Student: What is the target?

Tutor: It is a phospholipase/carboxylesterase from Planctomycetia, possibly one domain of a larger protein.

Student: Here is the target sequence: MTSVPTATRQKIGSLNCIVVDGGQQPTVAVIICHGYGASLDDLAPLAGEWLTMLGDDASEFRFVFPDAPHSLAELGMPTARAWWPINMARLAQAVQANSFDDLHDETPPGIDEARAALDEVITETLAGMPTENPRLVLGGFSQGAMLTMDTTLRGTNEPPALLIQFSGTVICRSQWQDAAKDRLSKTKIFQSHGKIDPVLPFDSAVVLRDLLRMSGAKLEFHSFQGPHTIDGPSVEKVALMLADVLTQPSEEELDEELGEDLGDEVNQAGEAVSESHANDR

And here is the starting design, a 66-residue minibinder: DIFDETENFFIFLLKQTIEQSGDTATVRLVLNLEPGYNYIYTYEMVKQDDGDWDVKRLEVERVKVQ

Modelled complex:
């Protein structure tokens, strides 16, 4: 009973990161991206909260909080970071004009570079894990939620076991719809959103929810009475879902299950008891 | 009440006010999103049978700051 979390700062890929280990032999990497105008420090305290809630399971987890690559000093916010530029007034004007739906079709300038940078963080984090076949959890808040969704759908790494979407929405709609058909079958998703969110309207969260429901992923959707934020119940639910990753079938086991269910022209009754789920750790 | 207290989380939010009367409430959020202008989001809310509150109307006003 002496697992003591450690926190370090290090560069992973091209990004500065905070790394928080729950123990010496983590098997799960959790990478969490902050929102527009924040920095790598913003969400890092969640690691402490989650490790506390995980209890004896905490030693299985390494948390990584990448810093976005661009400073907003030119906007008068020298400690604020961004993954790509956002015109915040334009978002408000779209709400005012009842035209926010048009923004879901846009591909933000700079998102390809942000995705590539996060892909490097994912690849190097997994390669640095002390265990064989580590599992990935990806997530973020706001712009970080959209980045991690885009990276799951259009990135070069395998999709995560769990994708956490705090206050995100749809961008790159046609590209995301196309990719979601194939990329999310082995991914559980948590999505939360405030009903009075002035930055990303709640209706835009419903657009994301509906896209994800059609994708074949398992979605846990949580709405709350609040603005653009992460509420306490969301933090608690994510801790439970993190623990569930430890009991999930491996990617190899999921491929075998999906492969056995695919490709048959006729569903014969002789397939009884062919499914096997690895509930062992 | 209509809201649990949540931690502050968005650097552009200047002010939040809530006026509740029975099963209705008005929530105003003031954001500074560009130099010289504030955006006032006014949410008209109604409490539902299950105890949750829904937004009935949202208006956004762009206001010049002197």
């Amino acid at each position: 009973m002496t697992s003591v979390p450690t926190a370090t700062r290090q560069k992973i890929g091209s990004l500065n990161c905070i790394v928080v280990d729950g123990g010496q032999q983590p098997t799960v990497a959790v990478i969490i991206c902050h929102g527009y105008g924040a920095s790598l420090d913003d969400l890092a305290p969640l690691a402490g909260e989650w490790l506390t809630m995980l209890g004896d399971d905490a030693s299985e987890f390494r948390f990584v909080f990448p810093d976005a690559p661009h400073s907003l000093a030119e906007l008068g916010m020298p400690t604020a970071r961004a993954w790509w530029p956002i015109n915040m007034a334009r978002l408000a004007q779209a709400v005012q004009a009842n035209s926010f739906d048009d923004l879901h079709d846009e591909t933000p300038p700079g998102i390809d570079e942000a995705r590539a940078a996060l892909d490097e963080v994912i690849t190097e984090t997994l390669a640095g894990m002390p265990t064989e076949n580590p599992r990935l959890v990806l997530g973020g808040f706001s712009q970080g939620a959209m980045l991690t969704m885009d990276t799951t759908l259009r990135g070069t790494n395998e999709p995560p076991a769990l994708l956490i979407q705090f206050s995100g929405t749809v961008i790159c709609r046609s590209q995301w719809q196309d990719a979601a058909k194939d990329r999310l079958s082995k991914t559980k998703i948590f999505q939360s959103h405030g009903k009075i969110d002035p930055v990303l309207p709640f209706d835009s969260a419903v657009v994301l929810r509906d896209l994800l429901r059609m994708s074949g992923a398992k979605l846990e959707f949580h709405s709350f009475q609040g603005p653009h934020t992460i509420d306490g119940p969301s933090v608690e639910k994510v801790a439970l879902m993190l623990a569930d990753v430890l009991t999930q079938p491996s990617e190899e086991e999921l491929d075998e299950e999906l492969g056995e269910d695919l490709g048959d022209e006729v569903n014969q009754a002789g397939e009884a008891v062919s499914e096997s789920h690895a509930n062992d750790r | 009440d209509i809201f649990d207290e949540t931690e502050n989380f968005f650097i552009f939010l200047l002010k939040q006010t809530i006026e509740q009367s029975g099963d209705t409430a008005t929530v105003r959020l003031v954001l500074n999103l560009e130099p010289g202008y504030n955006y006032i989001y006014t949410y008209e809310m109604v409490k539902q049978d299950d105890g949750d509150w829904d937004v009935k109307r949202l208006e956004v006003e762009r206001v010049k700051v002197q």

Where does the binder sit?

Tutor: Its strands lie over the target's I196–V199 loop and the helix running through M88–Q96. Its N-terminal loop reaches the target's Q225–T229 stretch, along with Y36, G37 and M77. Every structure and every verdict on binding here comes from computation, with nothing measured.

Student: Taking that design as the parent sequence, does the F10->M/L33->G variant gain or lose affinity?

Tutor: It is predicted to lose a great deal. In the parent, the binder's loop residue F10 rests against target M88, V199 and H228, while L33, in another loop, covers M88 and A89. Methionine keeps H228 but moves toward P198 and P227, and glycine has no lasting contact. Both positions let go of M88, which may explain the loss, though their shares can't be separated.

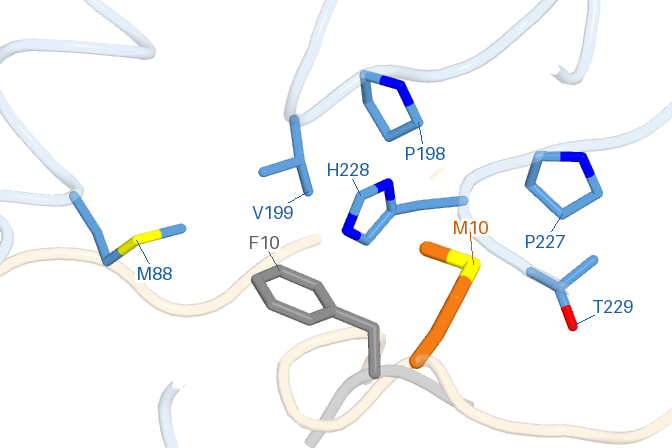
F10->M beside target M88, P198, V199, P227, H228 and T229, with the old side chain gray, the new one orange and the target's residues blue. Each close-up shows one of several predicted models, with close polar atoms joined by dashes; the text follows the consensus of the predictions, so the two can differ.

Student: How does binding shift, if at all, with Y39->Q?

Tutor: It shifts downward in the prediction. Y39, on the binder's third strand, lies against target A89, A92 and Q93 and hydrogen-bonds to Q93. Glutamine only grazes A92, and the binder's Y43 also loses a hydrogen bond to the target's D197 backbone. A broad ring probably covers those small helix residues better than a flexible amide can.

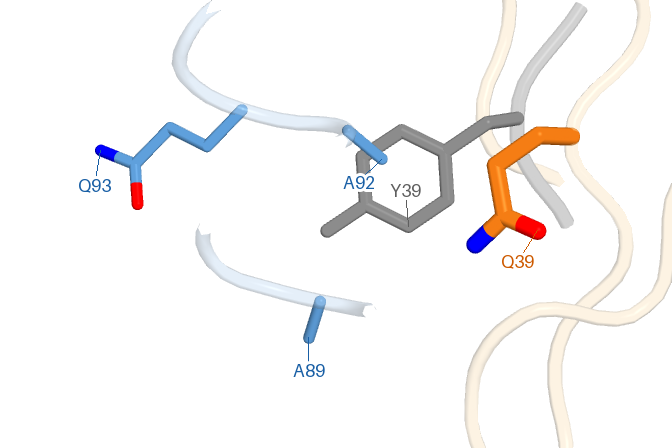
Y39->Q with target A89, A92 and Q93.

Student: Is I11->E/Y43->Q an improvement over the parent sequence?

Tutor: No, it is a large predicted step backward. The binder's loop residue I11 sits on target G37. Glutamate touches G37 and A38 but brings its negative charge near D42. On the third strand, Y43 leans on target I196 and hydrogen-bonds to the backbone of I196 and D197, whereas glutamine keeps only the I196 bond. The binder's L31, E34 and Y39 lose contacts too. Charge repulsion, the missing ring or both could be responsible.

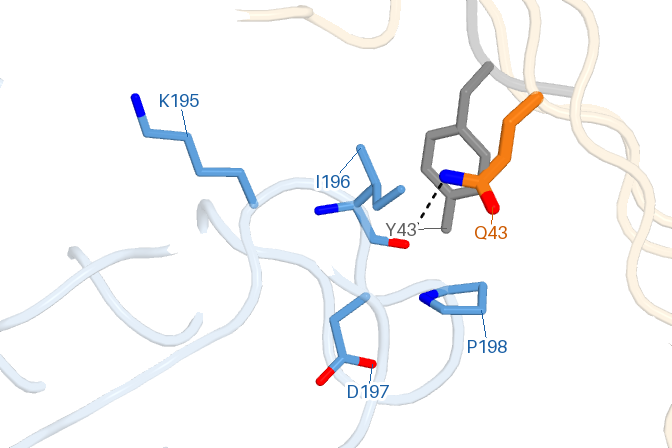
Y43->Q with target K195, I196, D197 and P198.

Student: If the N8->P variant were built, would it beat the parent sequence?

Tutor: Probably not; they are expected to be about even. The binder's N8 is a loop residue with no persistent hold on the target, and proline just brushes target T229. There seems to be little here for it to disturb.

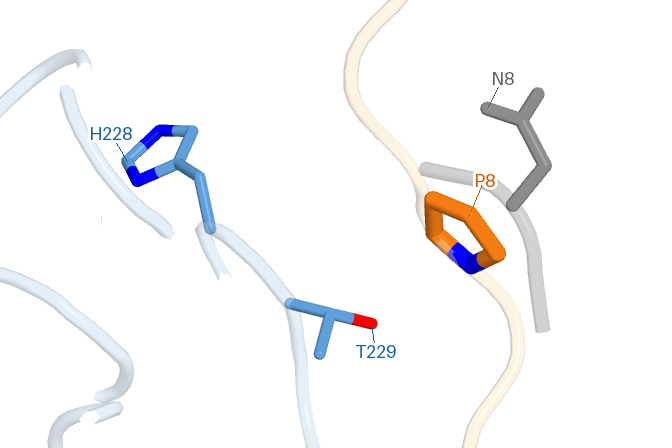
N8->P with target H228 and T229.

Student: Does W53->Y gain or lose affinity?

Tutor: Neither, by the prediction. Position 53, on the binder's fourth strand, makes a backbone hydrogen bond with target Q225 with either residue in place. Swapping one aromatic side chain for another apparently matters little to that contact.

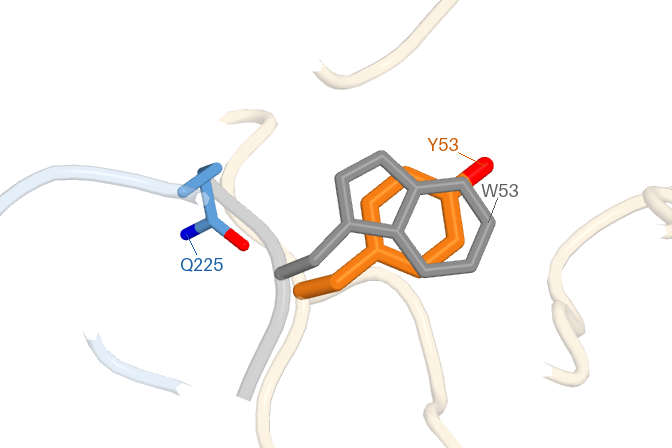
W53->Y with target Q225.

Student: Which way, if any, does binding move with E7->P/Y43->R?

Tutor: Sharply downward, as computed, and the binder no longer has a reliable placement. In the parent, E7 in the binder's loop makes a backbone hydrogen bond with target T229. Proline lacks a backbone NH and constrains the loop, while arginine replaces the ring against target I196 with a long, charged chain. Either could hurt, but there are no trustworthy new contacts to consult.

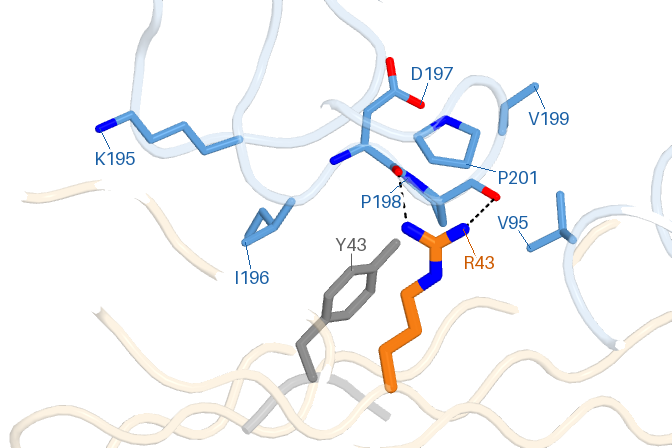
Y43->R with target V95, K195, I196, D197, P198, V199 and P201.

Student: Does F12->L/Y39->L improve on the parent sequence?

Tutor: No, it is modelled as much weaker. The binder's loop residue F12 nestles against target Y36 and M77, while leucine hardly reaches M77. Leucine at 39 only skims target A92, as glutamine does, and the Q93 hydrogen bond goes. Being hydrophobic may not be enough without a ring's reach, though this variant can't divide the blame.

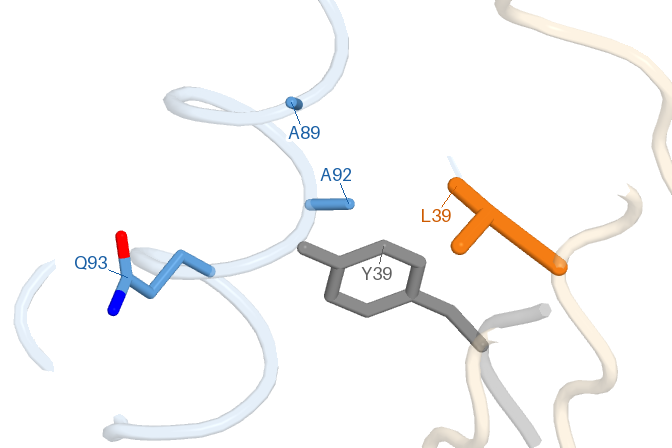
Y39->L with target A89, A92 and Q93.

Student: Would an L31->E variant bind better than the parent sequence?

Tutor: Probably not; it is predicted to fall far short, with no dependable binding arrangement. L31, on the binder's second strand, presses against target P198. Glutamate would put a charge against that nonpolar ring, and the likely cost is stripping away its water with nothing to compensate.

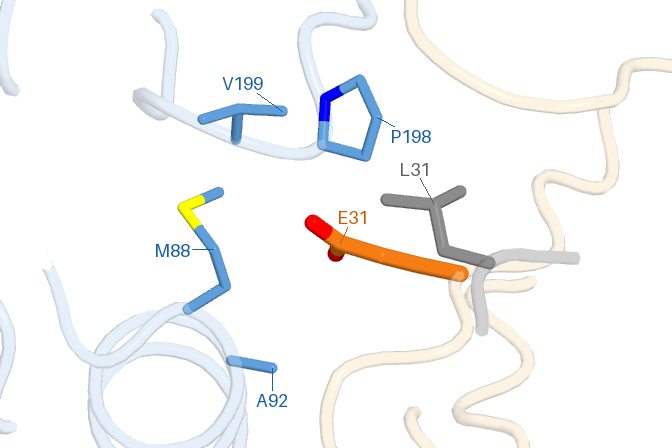
L31->E laid onto the parent's pose, with target M88, A92, P198 and V199.

Student: Is affinity gained or lost with L33->E/Y41->E?

Tutor: The prediction is a heavy loss, again without a credible placement. The binder's L33 covers target M88 and A89. Y41, on its third strand, contacts target A92 and P198 and hydrogen-bonds to the P198 backbone. These are largely nonpolar surfaces, so they plausibly suit carboxylates poorly, but neither mutation is isolated.

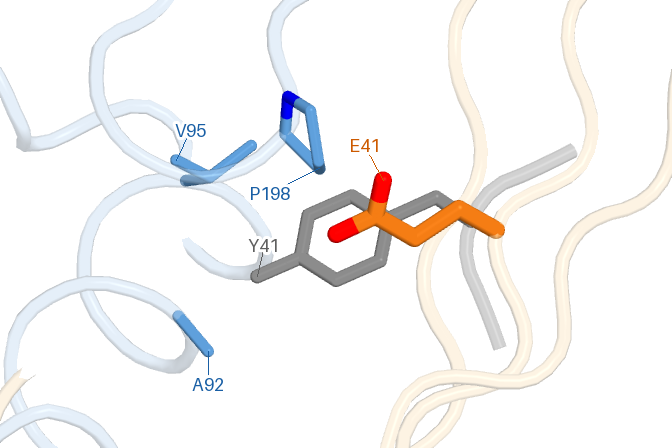
Y41->E laid onto the parent's pose, with target A92, V95 and P198.

Student: How does binding shift, if it does, with Y41->F?

Tutor: Predicted binding shifts upward. Removing the hydroxyl gives up the hydrogen bond to the target's P198 backbone, yet the ring keeps A92 and P198 and adds V95. The binder's F3 also picks up target P227. I infer that this nonpolar niche suits a plain ring better than one with a polar tip. This variant becomes the parent sequence.

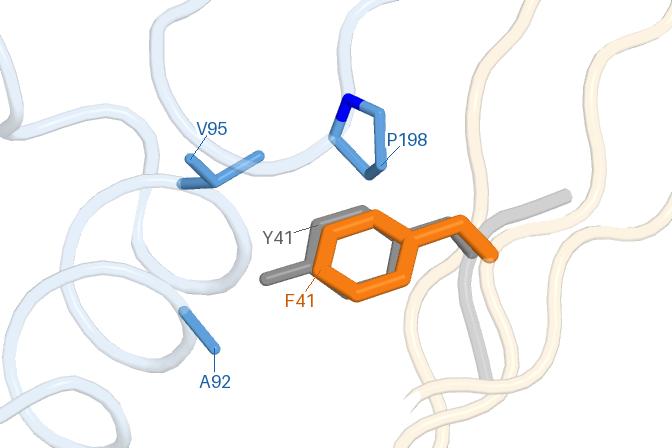
Y41->F with target A92, V95 and P198.

Student: Is I2->M/D54->F an improvement over that new parent?

Tutor: No, it is computed to be on par. Near the binder's N-terminus, isoleucine and methionine both just graze target Q225. D54, on the fourth strand, forms a salt bridge with target K195, while phenylalanine finds no regular partner. The binder's F3 also slips off P227. The salt bridge seems dispensable, and the parent sequence stays.

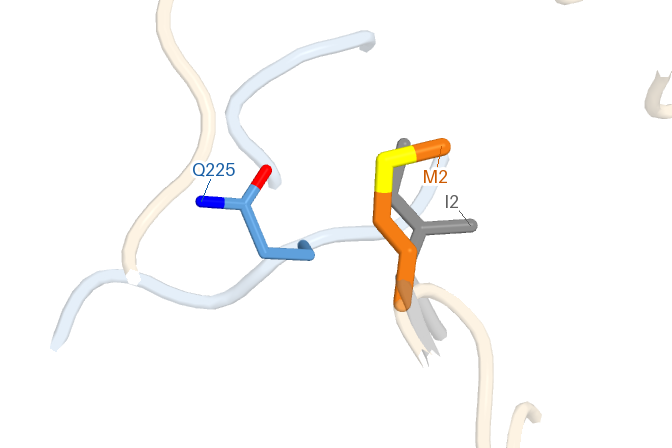
I2->M with target Q225.

Student: Supposing E7->Y/L29->I were built, would it beat the parent sequence?

Tutor: Most likely yes, going by the prediction. The binder's E7 sits near the like charge of target E49. Tyrosine removes that repulsion and spreads across target L46, E49, D231, G232 and V235, with a backbone-to-backbone hydrogen bond to I230 in place of the bond to T229. The binder's N8 now contacts target F141 and hydrogen-bonds to T229 and I230, although its F10 leaves M88 and its D54 salt bridge goes. On the second strand, leucine and isoleucine at 29 both rest on target P198. The contacts point toward Y7, but the gain belongs to the pair, and both are carried forward.

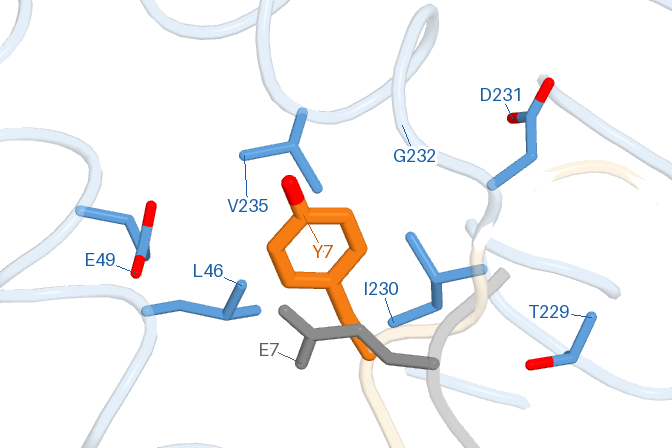
E7->Y with target L46, E49, T229, I230, D231, G232 and V235.

Student: Does F10->N/I11->P gain or lose affinity against the updated parent?

Tutor: It gains predicted affinity. Asparagine keeps target H228 but gives up V199, and proline keeps G37 but gives up M77. Elsewhere in the loop, the binder's T6 gains target F224 and D231 and its F3 trades P227 for Q225, while Y7 and N8 lose some packing. These contacts don't clearly explain the gain, though proline may help set the loop's shape. Both mutations join the parent sequence.

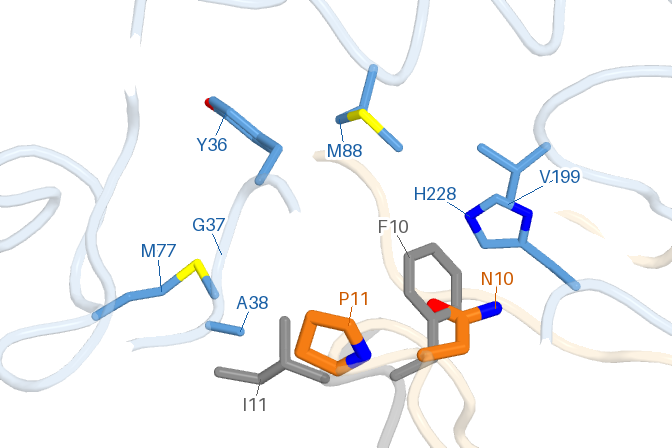
F10->N/I11->P with target Y36, G37, A38, M77, M88, V199 and H228.

Student: What shift in binding, if any, comes with F12->Y?

Tutor: A downward one is predicted. The binder's F12 now fits among target Y36, G37, M77 and M88. Tyrosine keeps all but G37, and the binder's L33 loses target A89. The added hydroxyl may be too bulky or too polar for this spot.

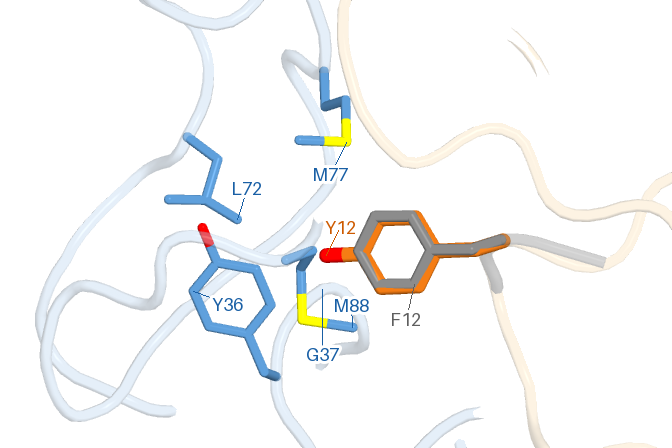
F12->Y with target Y36, G37, L72, M77 and M88.

Student: Is F12->L on its own an improvement over the parent sequence?

Tutor: No, it is a big step backward in the prediction. Leucine retains target M77 and M88 but loses Y36 and G37. Taken with the tyrosine result, this suggests the pocket needs a full aromatic ring with no polar addition.

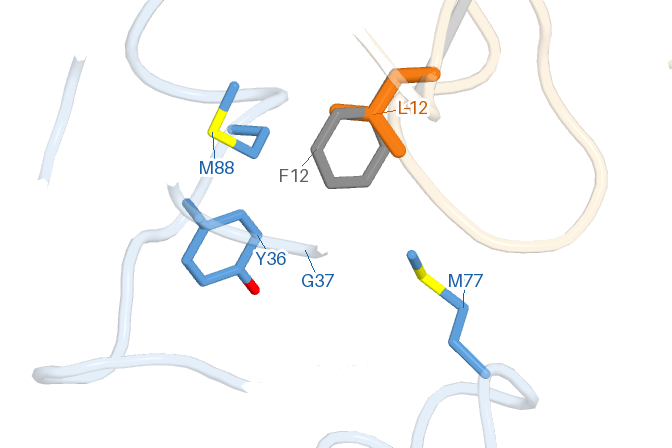
F12->L with target Y36, G37, M77 and M88.

Student: Which design is best overall?

Tutor: The one carrying E7->Y/F10->N/I11->P/L29->I/Y41->F. It is predicted to bind far better than the start, with a confidently modelled interface.

Its sequence is: DIFDETYNFNPFLLKQTIEQSGDTATVRIVLNLEPGYNYIFTYEMVKQDDGDWDVKRLEVERVKVQ

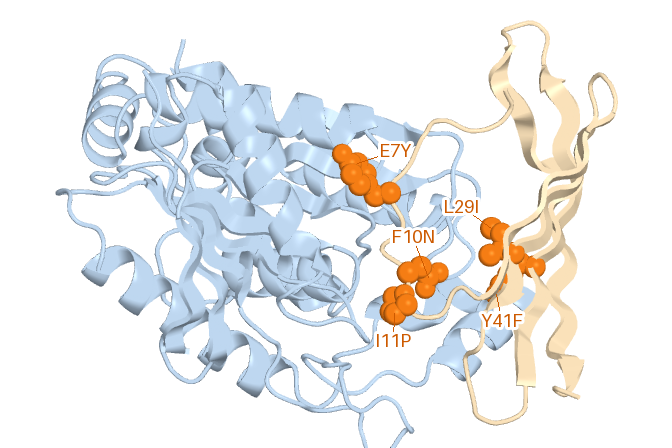
The whole final complex, with the target pale blue, the binder pale orange and the side chains that differ from the start as orange spheres.

Student: So what does this target want from a binder?

Tutor: The predictions favor nonpolar cover over target P198 and the neighboring helix, with the binder's L31 and F41 at the center and I29 and L33 alongside. They favor phenylalanine at binder position 12, by target Y36 and the methionines, and tyrosine at 39, where it both packs and hydrogen-bonds to target Q93. Y43 against target I196 looks worth keeping, though it only changes in pairs.

In the binder's loop, they favor Y7 along target E49 and V235, and N10 with P11, each supported only as part of a pair. The binder's F9 also packs among target D42, L43, L46, F141 and I230 in the final model, but no variant tests it. Binder positions 2, 8, 53 and 54 tolerate the changes tried.

The predictions argue against charges on the nonpolar patch, against smaller side chains at binder positions 12 and 39, and against a hydroxyl on the rings at 12 and 41. More tentatively, they discourage acidic residues near target D42 and E49.